# Mutating a minibinder against the phosphatase PrpC

The binder covers a strand of the target, the loop that follows it and a neighbouring helix. The target is the serine/threonine protein phosphatase PrpC from Sphaerotilaceae, and the binder is a 68-residue miniprotein. All structures and binding effects described here are computed predictions, not laboratory measurements.

Target sequence: MAAPTLSTGSPGLSIRRAHLLQAIEADQPCGDAVGCWLADESHGADGLLAVIDGLGHGPEAAQAAQVALQTLGAAPERPLSELFARLDRALFATRGAAIGLLRIDGQRLLHAGVGNTRLLHWRAQGLVRLVSQNGIVGGGLPSPVVETEHPLQAGDWLLLFTDGLDERVRLPLRLPEWQRDPATLCQHLMQHARAGRDDAGVMVVQIGALA

Starting binder: DDISIELTDRKPRPGVIRYSATVTDARGEKATKSVDLTAEEIAERESVTLEVKLPSGRVQPVIVPLLR

The predicted pose of the binder on its target:
Amino acid sequence: MAAPTLSTGSPGLSIRRAHLLQAIEADQPCGDAVGCWLADESHGADGLLAVIDGLGHGPEAAQAAQVALQTLGAAPERPLSELFARLDRALFATRGAAIGLLRIDGQRLLHAGVGNTRLLHWRAQGLVRLVSQNGIVGGGLPSPVVETEHPLQAGDWLLLFTDGLDERVRLPLRLPEWQRDPATLCQHLMQHARAGRDDAGVMVVQIGALA
Amino acid sequence: DDISIELTDRKPRPGVIRYSATVTDARGEKATKSVDLTAEEIAERESVTLEVKLPSGRVQPVIVPLLR
Repeated sequence: MAAPTLSTGSPGLSIRRAHLLQAIEADQPCGDAVGCWLADESHGADGLLAVIDGLGHGPEAAQAAQVALQTLGAAPERPLSELFARLDRALFATRGAAIGLLRIDGQRLLHAGVGNTRLLHWRAQGLVRLVSQNGIVGGGLPSPVVETEHPLQAGDWLLLFTDGLDERVRLPLRLPEWQRDPATLCQHLMQHARAGRDDAGVMVVQIGALA
Repeated sequence: DDISIELTDRKPRPGVIRYSATVTDARGEKATKSVDLTAEEIAERESVTLEVKLPSGRVQPVIVPLLR
């Protein structure tokens, strides 16, 4: 039997995720939204992740968030700076939004954000806060919109959330492994990290090794 | 595996809030569970847990904060 030469290539990444949205007022739609568009819905982590905080409250904030989701969903594969240009045009007639975008591309994590959404990259080495530029999408973008690149590896976590949650959130990564899953962590954050009286949205993403 | 959770609150009649949890699975299939609570019941609790049964048979517990 011929033994193949051992490969030194890196394994691909997998993704598990959950999100949770809650409007602050009964009978009002949520002004926050999250989106996930994976390149291969069957497996693999490549794709676009978004967190959106529609400005204002009630139906107008929800409208801005939905326009943003539709805009991203029409061509999620485009470069992040192009996506922001499209978002700024689409949101011009709305109240606007704060928006954070992450792209997973192999073992690269690309980030761009405008406004006060919160994006955290949690690695074995510690927490990295992915810093967004000031501004409102729909009210004129920074020139340029800055994209940053970060290494991504199995074992990493990504948190995308709106300012309805405390910006100093901490993942309880000391929990036993059987209790650490994205849905449980979303619920923990929504229950214990709520900030002020605002709509809240969170997506928790776990990056693993592709089998 | 992947799921999304949306918490929605409605006022079906005066003095009552309907708390709902909608869970969507990775295939896009959804299930919703709700409870109606009065102002007195809301004042006595910080949250309510809804057991949402997905079409797959999986039961997802959802903790719904009762916003005050």

The binder's first strand pairs with the target's backbone around H19 and L21, while its last strand lies against target Q187, M190 and Q191. Each mutant is made from the best design so far and compared with it.

## 1. P65N+R68H

For P65N+R68H, we would expect much weaker binding than for the starting design. Binder P65 rests on target M190 and hydrogen-bonds through its backbone to Q22, while R68's backbone bonds to target R197. The mutant cannot be placed reliably. Losing proline's rigid, nonpolar ring may matter, but the two mutations are not separated.

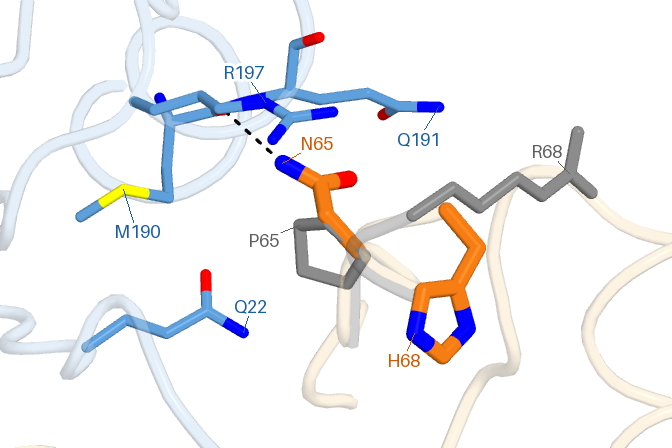
P65N+R68H near target Q22, M190, Q191 and R197, with old side chains gray, new ones orange and target residues blue. Throughout, dashed lines are the polar contacts of just the one model drawn; the description keeps to bonds found in a majority of the models.

## 2. E6Q+L67A

With E6Q+L67A, predicted affinity falls. Binder E6 only grazes target L21, whereas L67 lies against target Q22 and I24. No dependable pose emerges. Alanine would cover less of I24, a plausible cost, though E6Q may contribute.

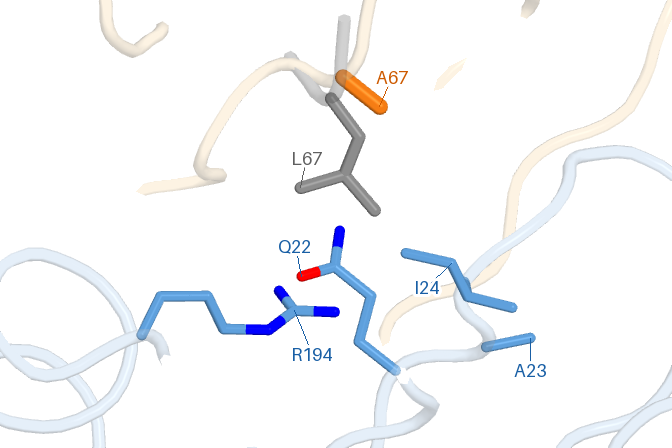
L67A near target Q22, A23, I24 and R194.

## 3. R10E

The R10E mutant is predicted to perform worse against the target. Binder R10 lies against target D27. The mutant's placement is uncertain, but exchanging a positive charge for a negative one beside an aspartate probably introduces repulsion.

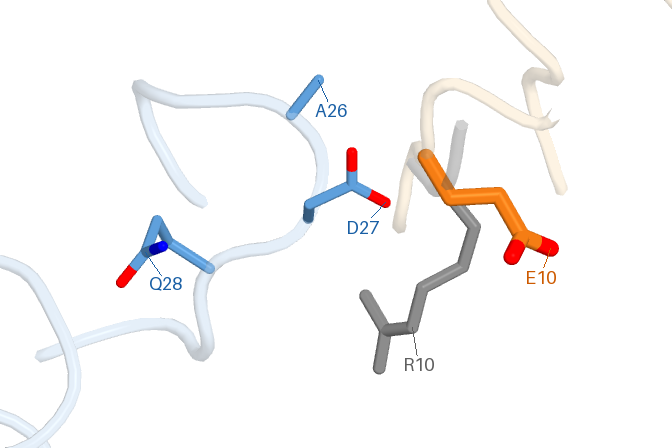
R10E near target A26, D27 and Q28.

## 4. K11L+L67M

With K11L+L67M in place, modelled binding is far weaker. Binder K11 touches target A26 and makes a backbone hydrogen bond with D27. Leucine removes a positive charge near that aspartate, and methionine changes the shape offered to target I24. Either could matter, and the complex is too uncertain to tell.

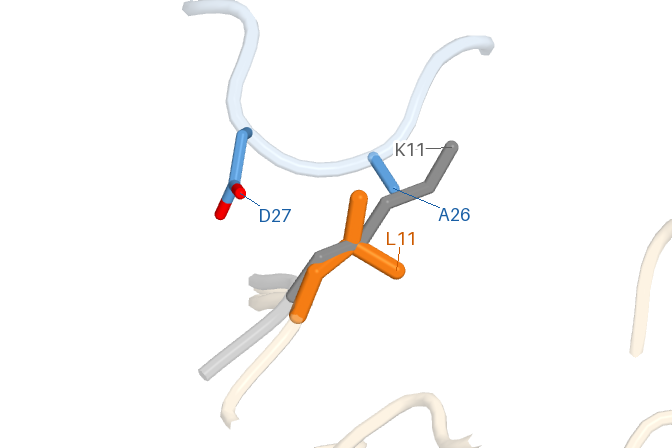
K11L near target A26 and D27.

## 5. D2E

Carrying D2E, the binder forms a predicted interaction that roughly matches that of the best design so far. The longer glutamate keeps the packing and salt bridge with target R17, but loses the hydrogen bond to its backbone and approaches the like-charged target E41. Either acid seems acceptable, and D2 stays.

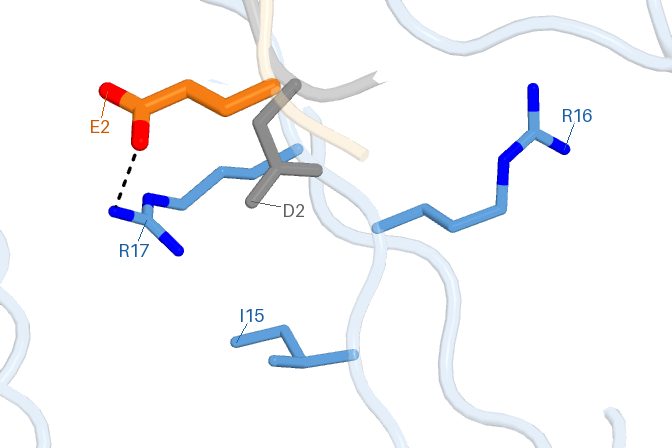
D2E near target I15, R16 and R17.

## 6. V16K+L67A

If the binder is given V16K+L67A, it is expected to bind worse. Binder V16, in the second strand, has no persistent target contact, and the mutant yields no trustworthy pose. A second setback involving L67A suggests that leucine's bulk against target I24 is useful, although that mutation is never tested alone.

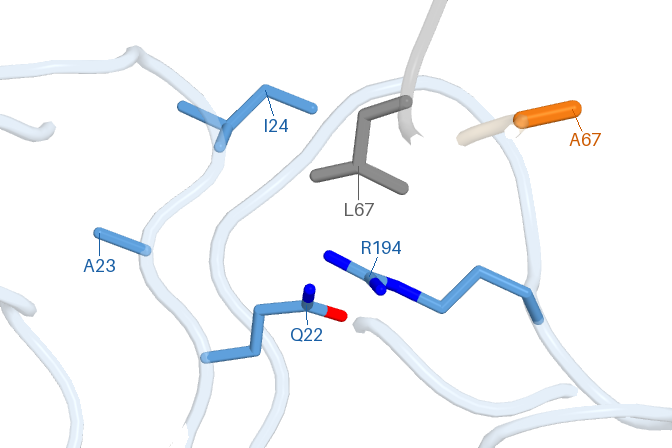
L67A beside target Q22, A23, I24 and R194.

## 7. I3K+P61F

For I3K+P61F, we would expect far weaker binding. Binder I3 pairs with the backbone of target H19 and sits on A183, while P61's backbone bonds to target Q187. The mutant's position is unresolved. A charge beside the nonpolar A183 could be costly, as could a bulky ring in place of proline.

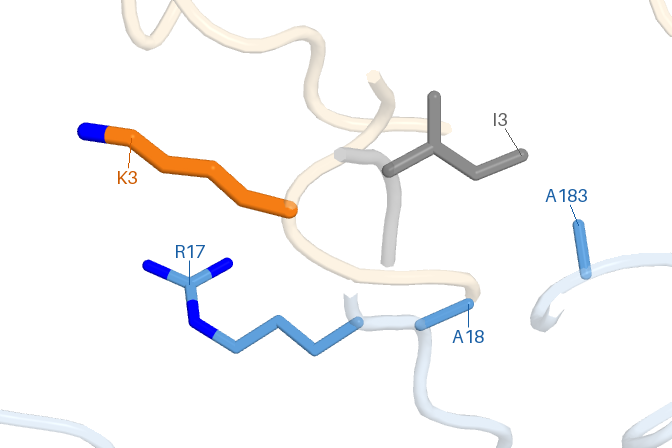
I3K laid onto the earlier design's pose, near target R17, A18 and A183.

## 8. D9L

With D9L, predicted affinity rises. Binder D9 touches target A26 and pairs with the backbone of D27. Leucine keeps both contacts and also packs against target I24 and E25. Elsewhere, binder L7 gains a backbone hydrogen bond to target A23, and L67 reaches target R194. Leucine probably helps by covering nonpolar surface and removing a negative charge from an acidic loop. D9L is carried forward.

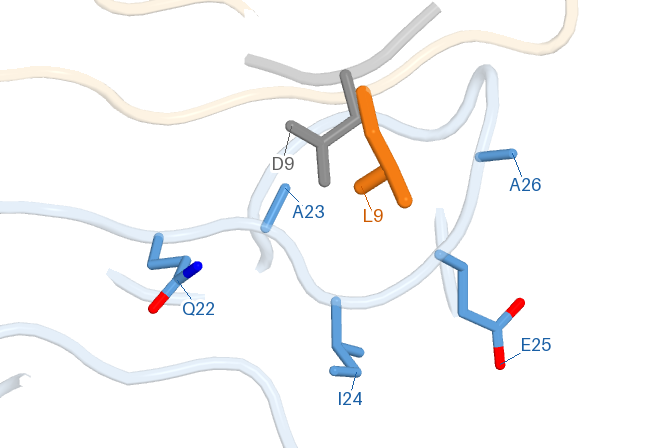
D9L near target Q22, A23, I24, E25 and A26.

## 9. S20T+K53T

The S20T+K53T mutant is predicted to perform better against the target. Neither binder position, in the second and fourth strands, contacts the target consistently before or after, so contacts do not explain the gain. Threonine favors strands and might steady the fold. Both mutations are kept.

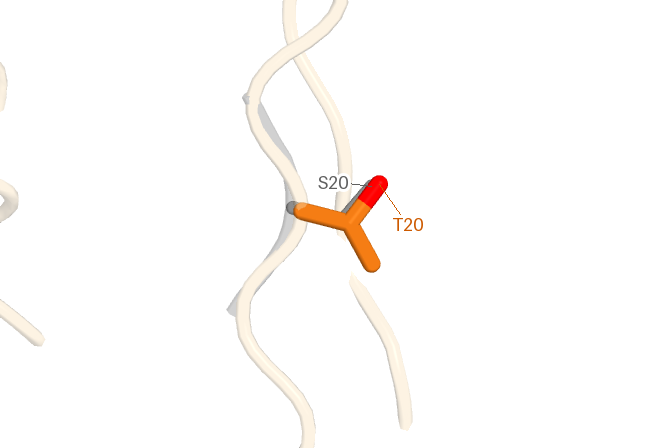
S20T, with no target residue close enough to draw.

## 10. D2H+P65S

With D2H+P65S in place, modelled binding is much weaker. Binder H2 still touches target R17 but loses the salt bridge and hydrogen bond. Binder S65 merely brushes target Q22, M190 and Q191, giving up proline's packing and its bond to Q22, and L9 loses target I24. New hydrogen bonds from binder D1 and I3 to target R17, and from S4 to target H19, evidently do not compensate.

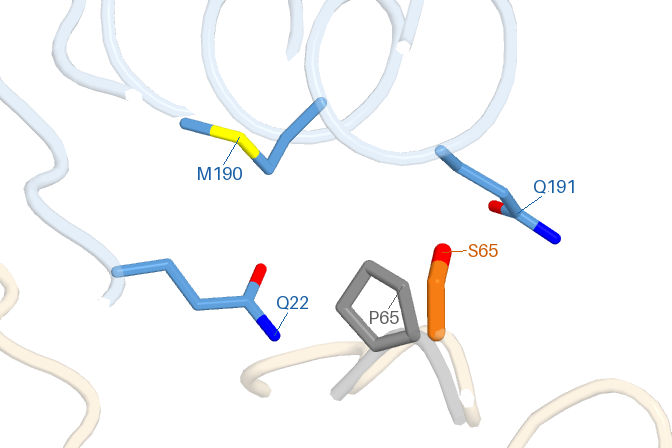
P65S near target Q22, M190 and Q191.

## 11. L7T+L9Y

Carrying L7T+L9Y, the binder forms a far weaker predicted interaction. Binder L7 lies on target L20 and Q22, and L9 covers target I24 to A26. No reliable complex is obtained. Threonine may be too short and polar, or tyrosine too large.

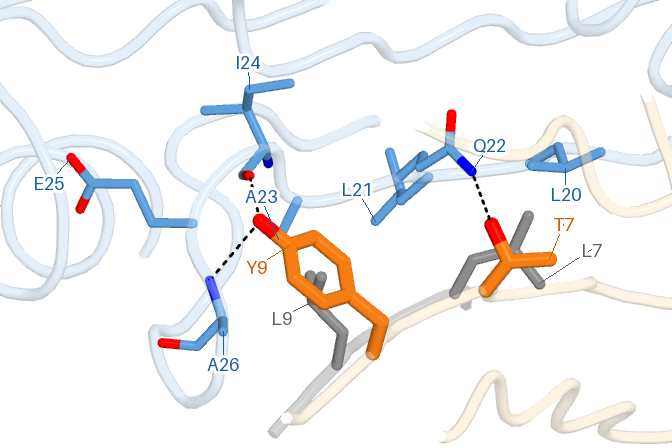
L7T+L9Y near target L20 through A26.

## 12. R10I+P61G

If the binder is given R10I+P61G, it is expected to bind worse. In the best design so far, binder R10 forms a salt bridge with target D27, which isoleucine can only touch. Binder G61 keeps the backbone bond to target Q187. The lost charge pairing fits the R10E result, though glycine's flexibility may also count.

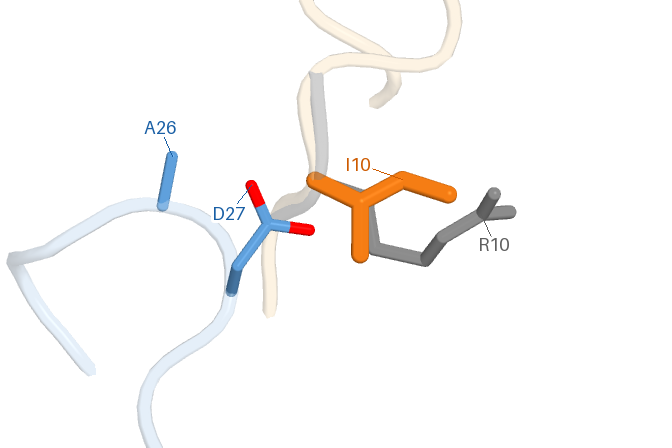
R10I near target A26 and D27.

## 13. E29Q

For E29Q, we would expect binding on par with the best design so far. This third-strand binder position makes no lasting target contact with either side chain, so its charge appears unimportant. E29 stays.

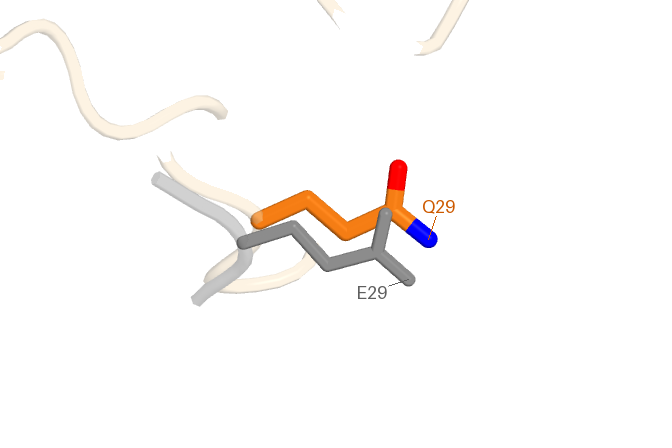
E29Q, with no target residue within drawing range.

## 14. I5A

With I5A, predicted affinity falls sharply. Binder I5 pairs with the backbone of target H19 and L21 and packs against L20 and Q187, bridging the target's strand and helix. The mutant has no well-defined placement. Alanine could make the same backbone bonds, so the likely cause is lost hydrophobic bulk, along with isoleucine's preference for strands.

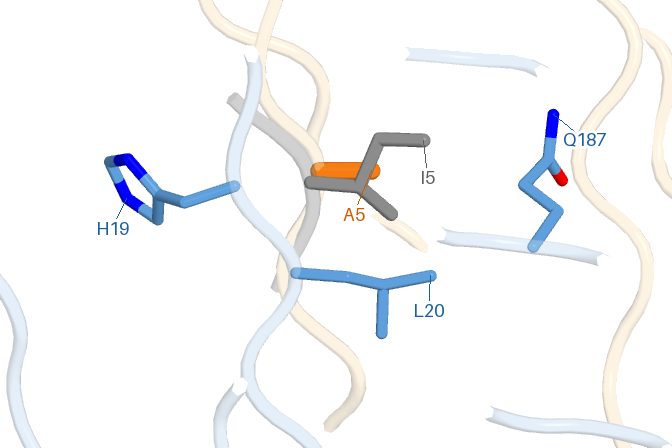
I5A laid onto the earlier design's pose, near target H19, L20 and Q187.

## 15. S4N+V62M

The S4N+V62M mutant is predicted to perform far worse against the target. Binder S4 rests against target H19, and V62 only skims target Q187. The mutant's pose is uncertain, and these modest contacts do not explain so large a loss.

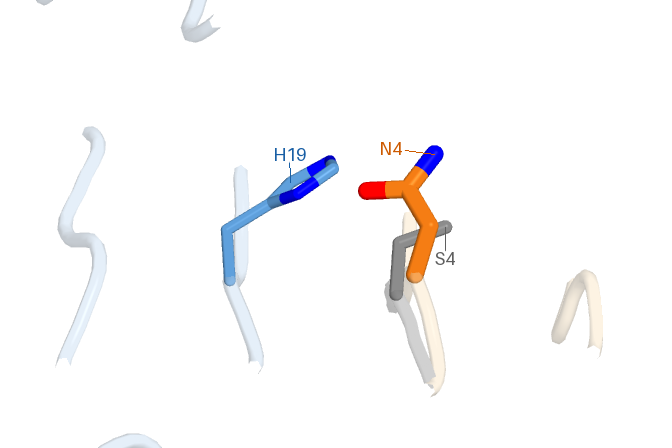
S4N laid onto the earlier design's pose, beside target H19.

## 16. P65M

With P65M in place, modelled binding is much weaker. Binder M65 packs against target Q191 instead of Q22 and M190, the backbone bond to Q22 disappears, and binder L9 again loses target I24. Since asparagine and serine also accompany large losses here, proline's compact shape and constrained backbone probably matter more than hydrophobicity alone.

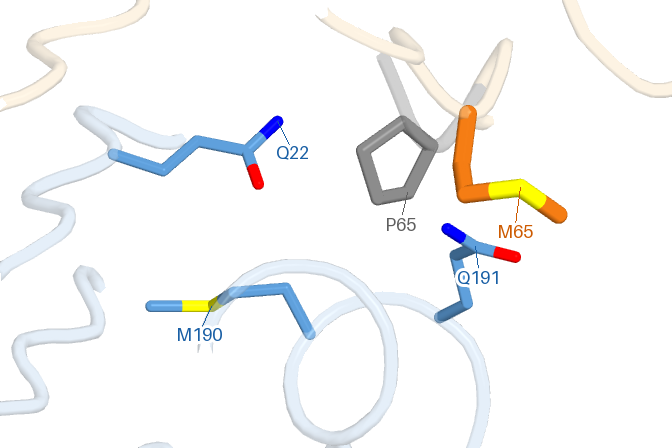
P65M near target Q22, M190 and Q191.

## 17. I17T+R58K

Carrying I17T+R58K, the binder forms a stronger predicted interaction. Neither binder position, in the second and fifth strands, holds a target contact before or after. Binder L67 gains a backbone hydrogen bond to target R197, but any link to the mutations is indirect. Both are kept.

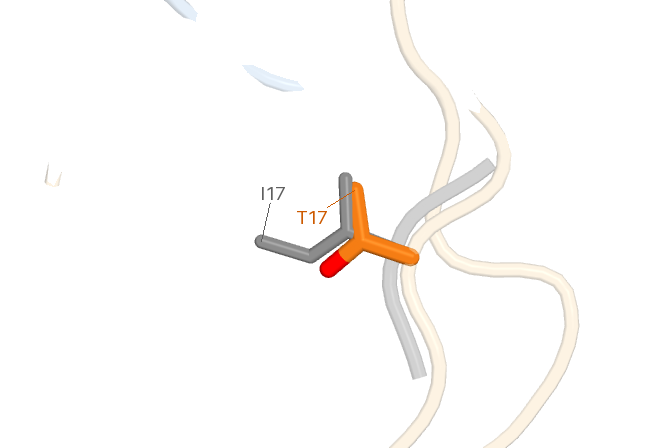
I17T, with no target residue near enough to show.

## What the target favors

The best design overall carries D9L+I17T+S20T+K53T+R58K. It has a confidently modelled interface and is predicted to bind far better than the starting design.

Final binder: DDISIELTLRKPRPGVTRYTATVTDARGEKATKSVDLTAEEIAERESVTLEVTLPSGKVQPVIVPLLR

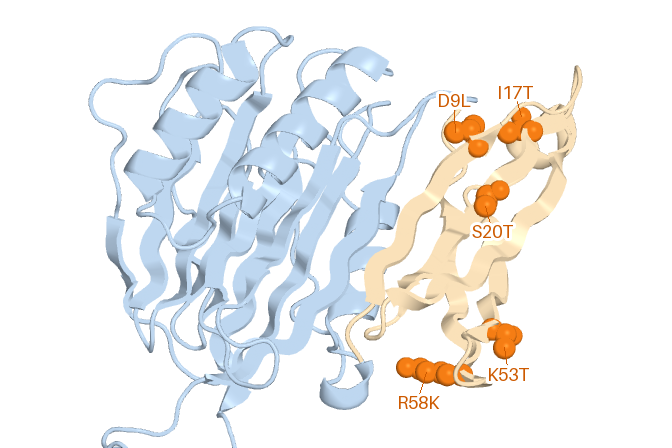
The final complex, with the target pale blue, the binder pale orange and side chains that differ from the start as orange spheres.

The predictions favor a binder strand that pairs with the target's backbone at H19, L21, A23 and D27 and presents aliphatic side chains at positions 3, 5, 7 and 9. The clearest evidence is for binder I5, against target L20 and Q187, and for L9, against target I24 to A26. At the binder's other end, they favor proline at 65 against target Q22 and M190 and, less certainly, leucine at 67 against target I24. Backbone bonds from binder P61 and I63 to target Q187, and from L67 and R68 to target R197, complete this side.

Charge preferences are more tentative: an acid at binder position 2 near target R17, and arginine at 10 near target D27, although neither salt bridge persists in the final model. The predictions argue against shrinking binder I5, replacing P65, or placing acids at positions 9 and 10 beside the target's acidic loop.